Scientist: The target is a HEAT repeat domain-containing protein from Planctomycetales, and the binder is a nanobody. Residue numbers run sequentially along each chain, not by an antibody scheme.
Target sequence: MPTLDEIKDTLWLYSTHQQNPSQVDEAHAALNGFGDLVIDGLIWGLQHSNIDLKLLALQLLQENFDDAKRALPAVRALITDDEDRLVRVTAINTLNVMGDSSCDLIPLLSPRLESDDDFERFLAAANLWRSSRSEDAYVVLRRESAQEGSPLAVMADDFLKNS
Starting binder sequence: QVQLQESGGGLVQPGGSLRLSCAASGSDPDFEQQGWYRQAPGKQREQVATISSSGSKNYADSVKGRFTISRDNAKNTVYLQMNSLKPEDTAVYYCNAITLIRYFRIWFSWGQGTQVTVSS

The two are predicted to dock like this:
Amino acid sequence: MPTLDEIKDTLWLYSTHQQNPSQVDEAHAALNGFGDLVIDGLIWGLQHSNIDLKLLALQLLQENFDDAKRALPAVRALITDDEDRLVRVTAINTLNVMGDSSCDLIPLLSPRLESDDDFERFLAAANLWRSSRSEDAYVVLRRESAQEGSPLAVMADDFLKNS
Amino acid sequence: QVQLQESGGGLVQPGGSLRLSCAASGSDPDFEQQGWYRQAPGKQREQVATISSSGSKNYADSVKGRFTISRDNAKNTVYLQMNSLKPEDTAVYYCNAITLIRYFRIWFSWGQGTQVTVSS
């Protein structure tokens, strides 16, 4: 029978900072046999102080796991000024991928529309436009889509046209 | 697959300067964000500086005013200019790149790291 400790050991094994997308695929494959406890392990990783565990857990939640939406409160909790910036932007992106449309995202993400980081602004705006049609989010997405030569501009334009 | 190669680390006296380079190679050099992290002995890796695809830059409070991140798109290279170095800046420095794959799938690339040692 799989245990939570075995899931934690697996997350540690794959959380090295020098891994690439194939590491996430391998971790996903290793966790497929652990059943119902996988999400509990991912939540533990999200709540851990180690940046590599947080990032791995976020990337794994972008894969398809049964019951993955149970982790959404833990993902939202990472979106704070105190959090490591890579973790924070990855958490915002993970909400987008998971399709989080909770009615309370406006207080969480609207401050991120004012971030000095245009990548963070874009990710927050995409989430708020999808979930609530926020007018402020629309302004950010439209502004970004108008910037020539930016990969974010292509994504913003595509997002506005297709959502 | 993207490969990142750091260079430019070394030993320097307090108050000195170093410039780190991170050259990217592989199939898709257009990153949504690139940056530098560092890890000191016995500590967790921490963010130092980031630069987005549109050129927006961010810095950790501990390095603001001393470090500058920049990018040369023609060379697919990101730089970290480190001035006024302190013993507290001693760490292995890792470059990082974030790619968004179609419809917001995020993944990361990391370099192997370069040692920076600031001591008298």
How does the starting design sit?

Colleague: Every structure and every binding outcome here is computed; nothing is measured. In the model, the nanobody lies across the target's helices. From CDR1, Gln33 hydrogen-bonds to target Arg85 and Asp117. From CDR2, Ser52 and Ser54 hydrogen-bond to target Asp118. From CDR3, Phe108 sits among target Leu55, Gln59, Leu86 and Thr90, while Arg105 forms a salt bridge with target Glu63. Framework Arg45 pairs with target Asp52.

Scientist: Take Ser52Asp, in CDR2. Could it give the binder a tighter hold on the target?

Colleague: No, a much looser hold is predicted, so the parent stays. Ser52 hydrogen-bonds to target Asp118. With Asp52, the model no longer settles on a convincing placement. A likely reason is charge: the new acid would face an acidic stretch, Asp116 to Asp118.

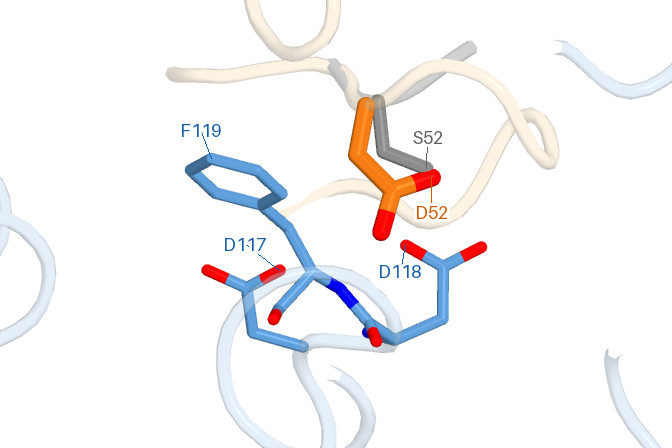
Ser52Asp laid onto the earlier design's pose, near target Asp117, Asp118 and Phe119, with the old side chain gray, the new one orange and the target's residues blue. The close-ups each come from a single predicted structure, whose polar contacts are dashed; the discussion ignores those that don't recur across predictions.

Scientist: Next is Ile106Leu, in CDR3. Claim: this variant and the parent bind the target about equally. True or false?

Colleague: False; the variant is predicted to bind better, and it becomes the parent. Residue 106 keeps its backbone hydrogen bond to target Gln62 and its contact with Asn93. Leu106 also reaches target Phe119, though it gives up Thr90, and binder Phe104 loses Ala126. Leucine is as greasy as isoleucine but shaped differently, which may suit the Phe119 side better.

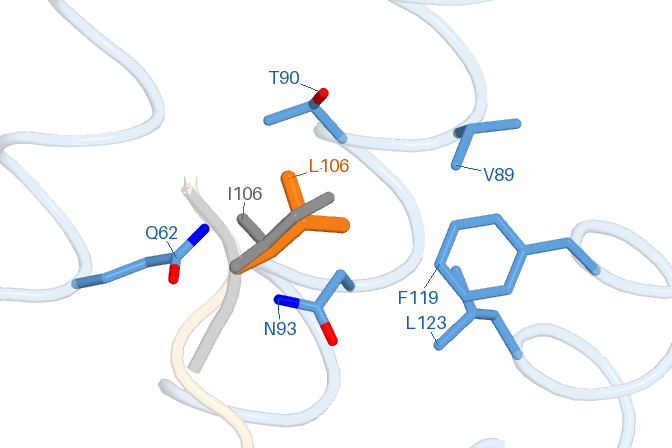
Ile106Leu beside target Gln62, Val89, Thr90, Asn93, Phe119 and Leu123.

Scientist: I only have budget for variants that improve binding. Does Asp30Ile, in CDR1, qualify?

Colleague: It doesn't; predicted binding drops sharply, and the parent stays. Asp30 rests against target Pro151. Ile30 touches both Pro151 and Phe119, but the whole pose shifts. Binder Gln33 loses its hydrogen bond to Asp117 and its contact with Phe119, and binder Glu32 trades Met155 for a salt bridge with Arg85, close to the like charge of Asp117. The extra greasy contact probably doesn't repay that rearrangement.

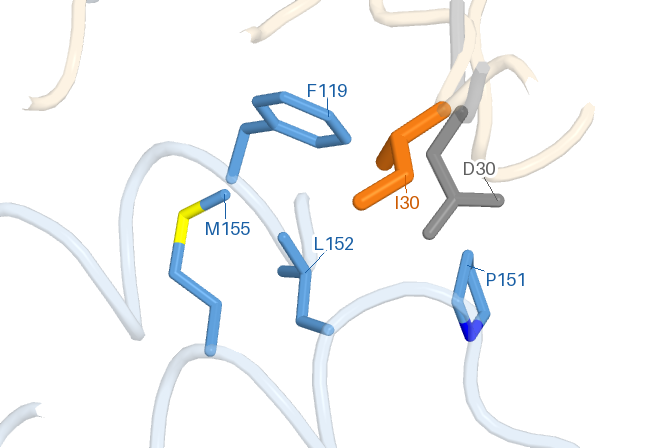
Asp30Ile, with the old binder laid onto the new pose, near target Phe119, Pro151, Leu152 and Met155.

Scientist: Is Trp107Arg, in CDR3, likely to make the binder stickier toward the target?

Colleague: Yes, stickier by prediction, and the change is carried forward. Trp107 only packs against target Pro21. Arg107 forms salt bridges with target Asp25 and Glu63. Contacts with target His17 disappear from binder Arg45 and Trp110, yet the variant still comes out ahead. A positive charge between two acids is the plausible gain.

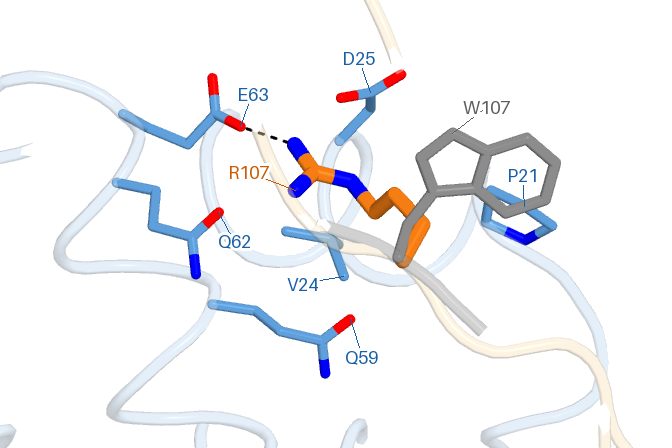
Trp107Arg near target Pro21, Val24, Asp25, Gln59, Gln62 and Glu63.

Scientist: Suppose Leu106Gln were present, at the CDR3 position that has already changed once. Would this binder become a poorer binder of the target?

Colleague: No, it is predicted to be about as good as before, so the parent stays. Gln106 keeps the backbone hydrogen bond to target Gln62 and adds side-chain hydrogen bonds to Gln62 and Asn93. It loses the contact with Phe119, and binder Gln47 loses its hydrogen bond to Arg85. The new polar contacts may roughly offset the lost greasy one.

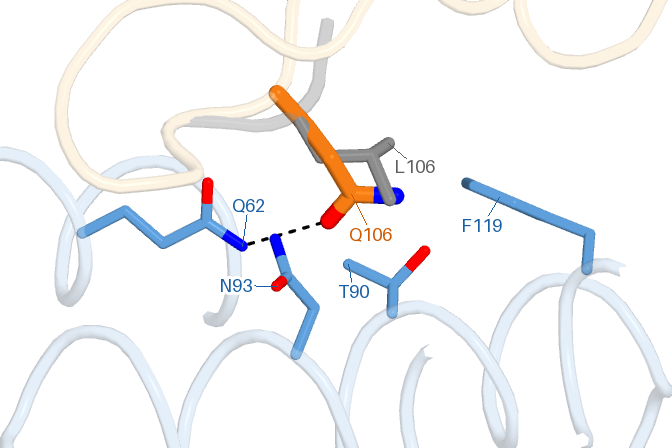
Leu106Gln near target Gln62, Thr90, Asn93 and Phe119.

Scientist: Now two CDR3 changes together, Leu100Pro and Leu106Ile. Would you expect them to destabilise the binder–target complex?

Colleague: Yes, the complex is predicted to be strongly destabilised, and the parent stays. Leu100 packs against target Phe119 and Met155, and Leu106 against Thr90, Asn93 and Phe119. With both changed, no placement is convincing. Isoleucine at 106 was tolerated in the starting design, so Pro100 is the stronger suspect, perhaps because proline stiffens the loop. The pair was not separated, though.

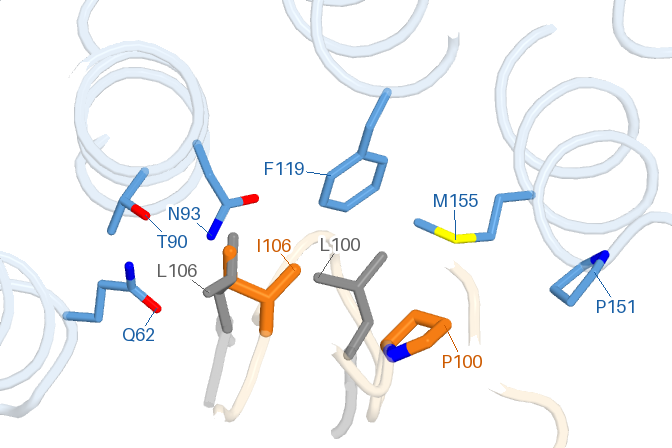
Leu106Ile and Leu100Pro near target Gln62, Thr90, Asn93, Phe119, Pro151 and Met155.

Scientist: Another pair: Asp30Gln in CDR1 and Phe108Arg in CDR3. Could they give a tighter hold?

Colleague: No, a far looser one is predicted, and the parent stays. Asp30 makes only slight contact with target Pro151, whereas Phe108 is surrounded by Leu55, Gln59, Leu86 and Thr90. The model finds no reliable pose for the double variant. Putting a charged arginine into that largely greasy spot is a plausible cause, but the two changes can't be told apart.

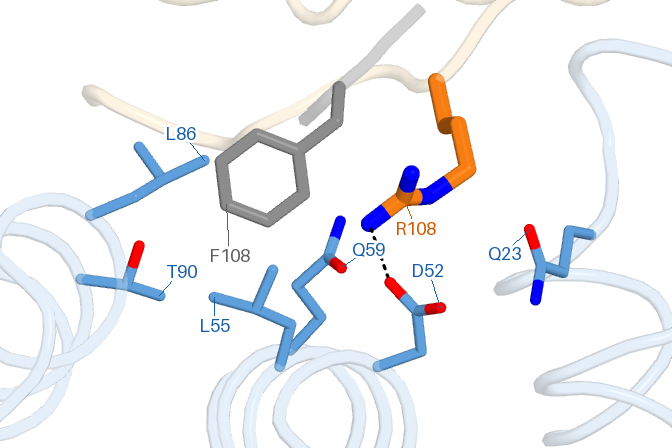
Phe108Arg near target Gln23, Asp52, Leu55, Gln59, Leu86 and Thr90.

Scientist: Then Ser56Trp in CDR2 with Ile98Lys in CDR3. Claim: this variant and the parent bind about equally. True or false?

Colleague: False; the variant is predicted to bind much worse, so the parent stays. Ser56 packs against target Asp118, and Ile98 against Leu86 and Phe119. Again no trustworthy pose emerges. Tryptophan is far bulkier than serine, and lysine brings charge to a greasy contact; either could be responsible, or both.

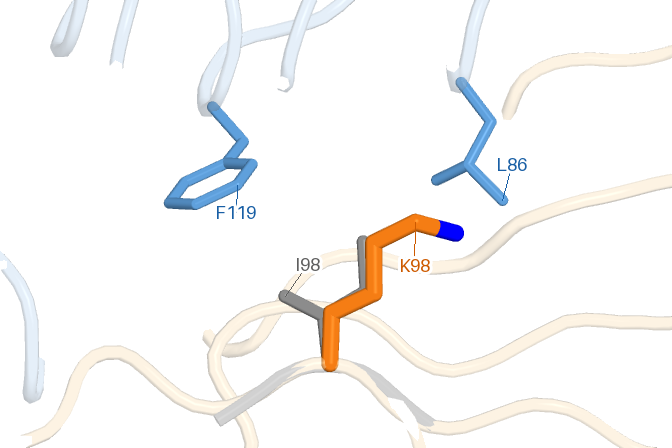
Ile98Lys laid onto the earlier design's pose, near target Leu86 and Phe119.

Scientist: Gln33Asp in CDR1 with Ser56Thr in CDR2: do they qualify for a budget reserved for improvements?

Colleague: They qualify; predicted binding goes up, and both changes enter the parent. Gln33 hydrogen-bonds to target Arg85 and Asp117. Asp33 instead forms a salt bridge with Arg85 and still touches Phe119, although it sits near the like charge of Asp117. Thr56 keeps the contact with Asp118 and adds a hydrogen bond to it. Elsewhere, binder Ser54 loses its bond to Asp118 and Ile98 its contact with Leu86. The Arg85 salt bridge may help, but the gain belongs to the pair.

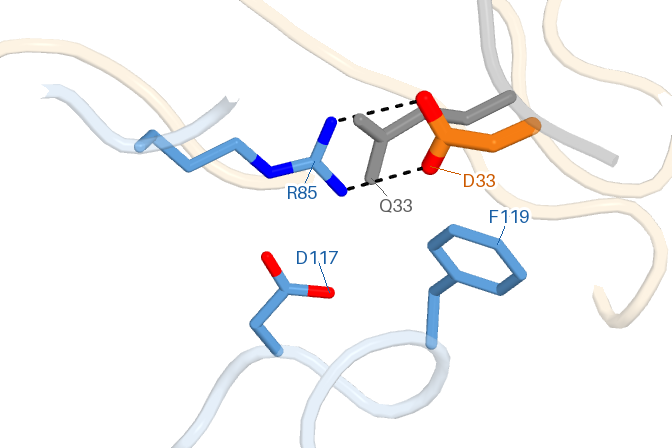
Gln33Asp near target Arg85, Asp117 and Phe119.

Scientist: Is Phe108Leu, in CDR3, likely to make the binder stickier?

Colleague: No, stickiness is predicted to be essentially unchanged, and the parent stays. Leu108 keeps Phe108's contacts with target Leu55, Gln59 and Leu86, and its backbone gains a hydrogen bond to Gln59. Binder Tyr37 switches its hydrogen bond from Arg85 to Asp84. Either greasy side chain seems to fill this spot.

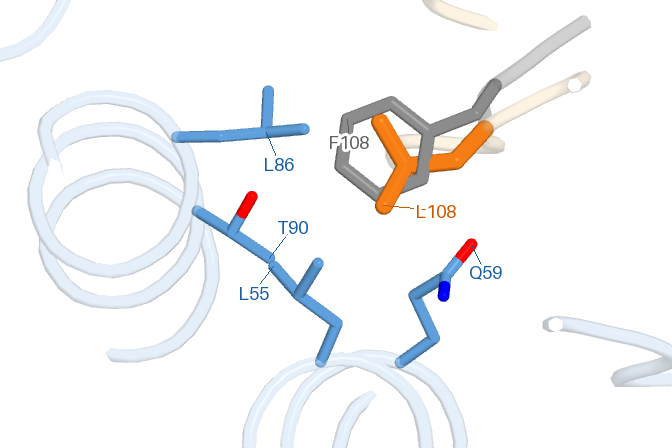
Phe108Leu near target Leu55, Gln59, Leu86 and Thr90.

Scientist: Suppose Ser54Asp, in CDR2, were present. Would this become a poorer binder?

Colleague: Yes, a far poorer one by prediction; the parent stays. In the parent, Ser54 hydrogen-bonds to target Ser150. Asp54 loses that bond and lies close to the like charge of Asp118, which probably repels it. Binder Ser53 also loses its hydrogen bond to the backbone of Leu152.

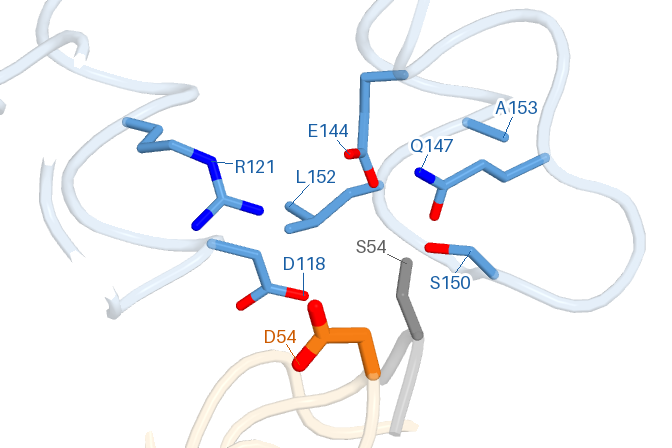
Ser54Asp near target Asp118, Arg121, Glu144, Gln147, Ser150, Leu152 and Ala153.

Scientist: Would you expect Glu32Val, in CDR1, to destabilise the complex?

Colleague: No, predicted stability stays about the same, and so does the parent. Glu32 packs against target Phe119; Val32 does too, and adds Leu152. Glu32 has no charge partner in the parent's pose, which may be why losing its charge costs little.

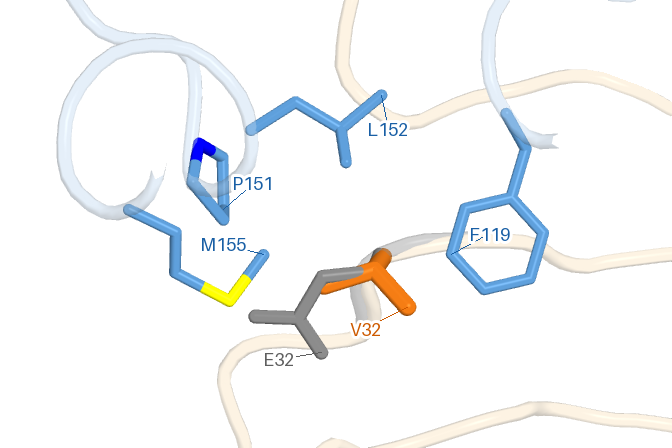
Glu32Val near target Phe119, Pro151, Leu152 and Met155.

Scientist: Could Ile98Val, in CDR3, tighten the hold?

Colleague: No, a looser hold is predicted, and the parent stays. Both side chains touch target Phe119, but valine is smaller and may fill the space less well. Contacts also fall away elsewhere: binder Asp30 from Pro151, Tyr37 from Arg85 and Arg107 from Pro21.

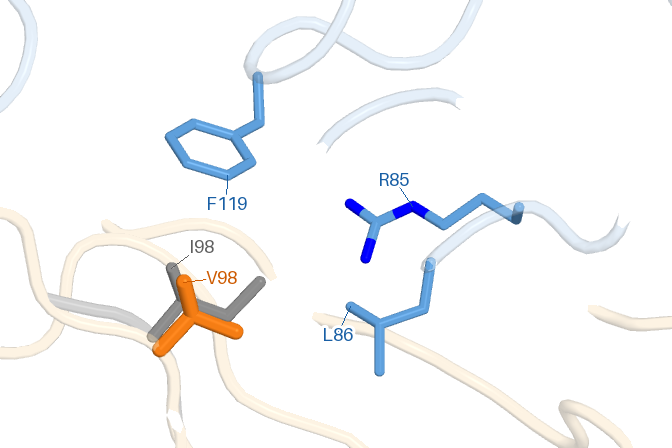
Ile98Val near target Arg85, Leu86 and Phe119.

Scientist: Claim: the Ser54Thr variant, changed in CDR2, binds about as well as the parent. True or false?

Colleague: False; it is predicted to bind worse, so the parent stays. Thr54 hydrogen-bonds to target Asp118 instead of Ser150, while neighbouring binder Ser53 picks up Ser150. On paper that looks like an even trade, so the contacts don't explain the drop.

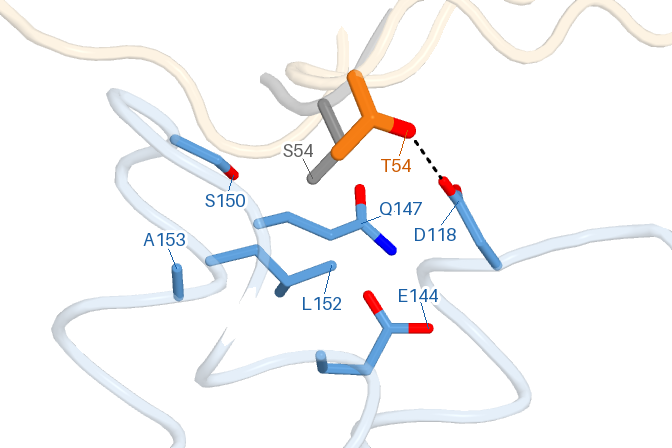
Ser54Thr near target Asp118, Glu144, Gln147, Ser150, Leu152 and Ala153.

Scientist: Ser54Asp in CDR2 and Phe108Leu in CDR3, now together. Do they qualify as an improvement?

Colleague: They don't; predicted binding goes down, and the parent stays. Asp54 again loses Ser150 and sits against target Asp118, acid near acid. Leu108 keeps Leu55, Gln59 and Leu86. Binder Asp33 loses its contact with Phe119. Since Phe108Leu alone was about neutral, Asp54 is the likelier burden.

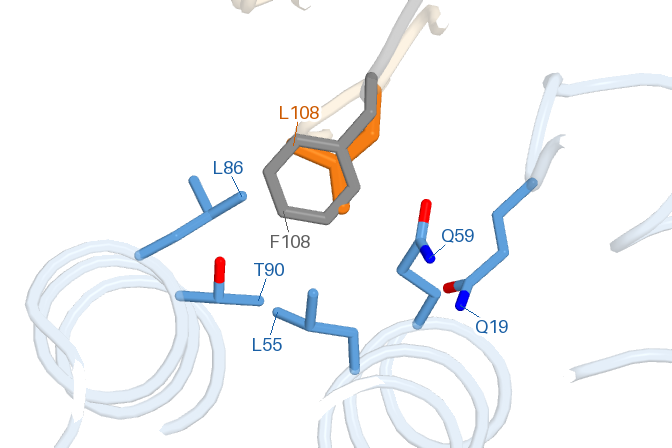
Phe108Leu near target Gln19, Leu55, Gln59, Leu86 and Thr90.

Scientist: Is Arg105Lys, in CDR3, likely to make the binder stickier?

Colleague: No, the prediction is about level, and the parent stays. Lys105 keeps the salt bridge with target Glu63 and the contact with Gln62. The positive charge appears to be what counts here.

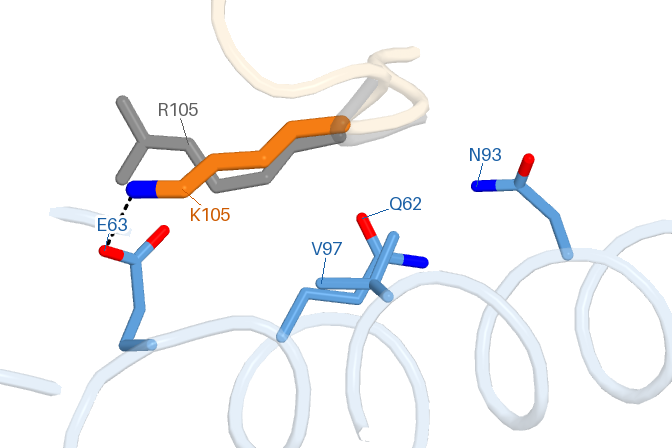
Arg105Lys near target Gln62, Glu63, Asn93 and Val97.

Scientist: Suppose Asp33Glu, in CDR1, were present. A poorer binder?

Colleague: Yes, a poorer one is predicted, and the parent stays. Glu33 keeps the salt bridge with target Arg85, and the nearness to Asp117, but loses Phe119. Binder Thr50 also loses its contact with Arg85. The longer side chain probably fits less neatly.

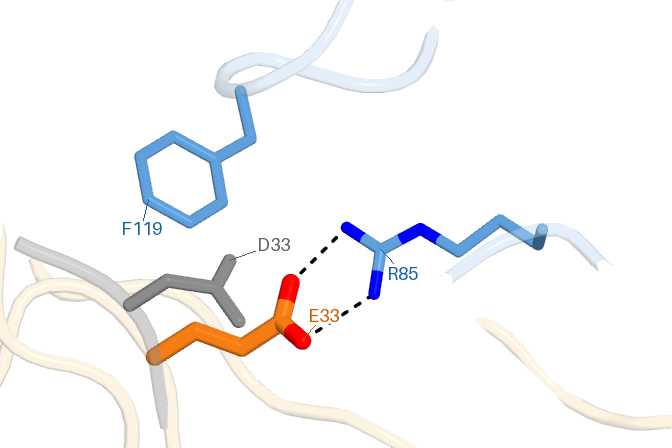
Asp33Glu near target Arg85 and Phe119.

Scientist: So which design stands as the overall best?

Colleague: The parent carrying Gln33Asp, Ser56Thr, Ile106Leu and Trp107Arg, which is predicted to bind far better than the starting design.
Final binder sequence: QVQLQESGGGLVQPGGSLRLSCAASGSDPDFEDQGWYRQAPGKQREQVATISSSGTKNYADSVKGRFTISRDNAKNTVYLQMNSLKPEDTAVYYCNAITLIRYFRLRFSWGQGTQVTVSS

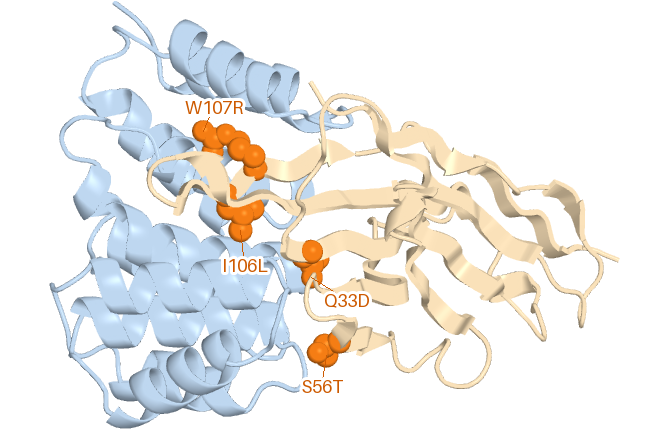
The whole final complex, with the target pale blue, the binder pale orange and the side chains that differ from the start shown as orange spheres.

Scientist: What does this target want from a binder?

Colleague: The predictions favor matching charge to each region. Near target Asp25 and Glu63, CDR3 does well with positive side chains: arginine at 107, and arginine or lysine at 105. Near Asp116 to Asp118, CDR2 is better served by small, uncharged polar residues. Serine is the best choice tried at 52 and 54, and aspartate is costly at both. Threonine at 56 arrived in a winning pair, so its own share is unknown.

At 33, aspartate is favored for pairing with Arg85 while touching Phe119; glutamate keeps the pairing but scores lower in prediction. The greasy positions need care too. Isoleucine at 98 beats valine, 108 accepts phenylalanine or leucine, and 106 accepts leucine or glutamine, with isoleucine weaker in the starting design. Position 32 tolerates glutamate or valine, but isoleucine at 30 disturbs the pose.

Proline at 100, arginine at 108, lysine at 98 and tryptophan at 56 are best avoided, with some doubt, because each was tried only alongside another change. And a new contact is no guarantee: Ile30 gained one and still fared far worse.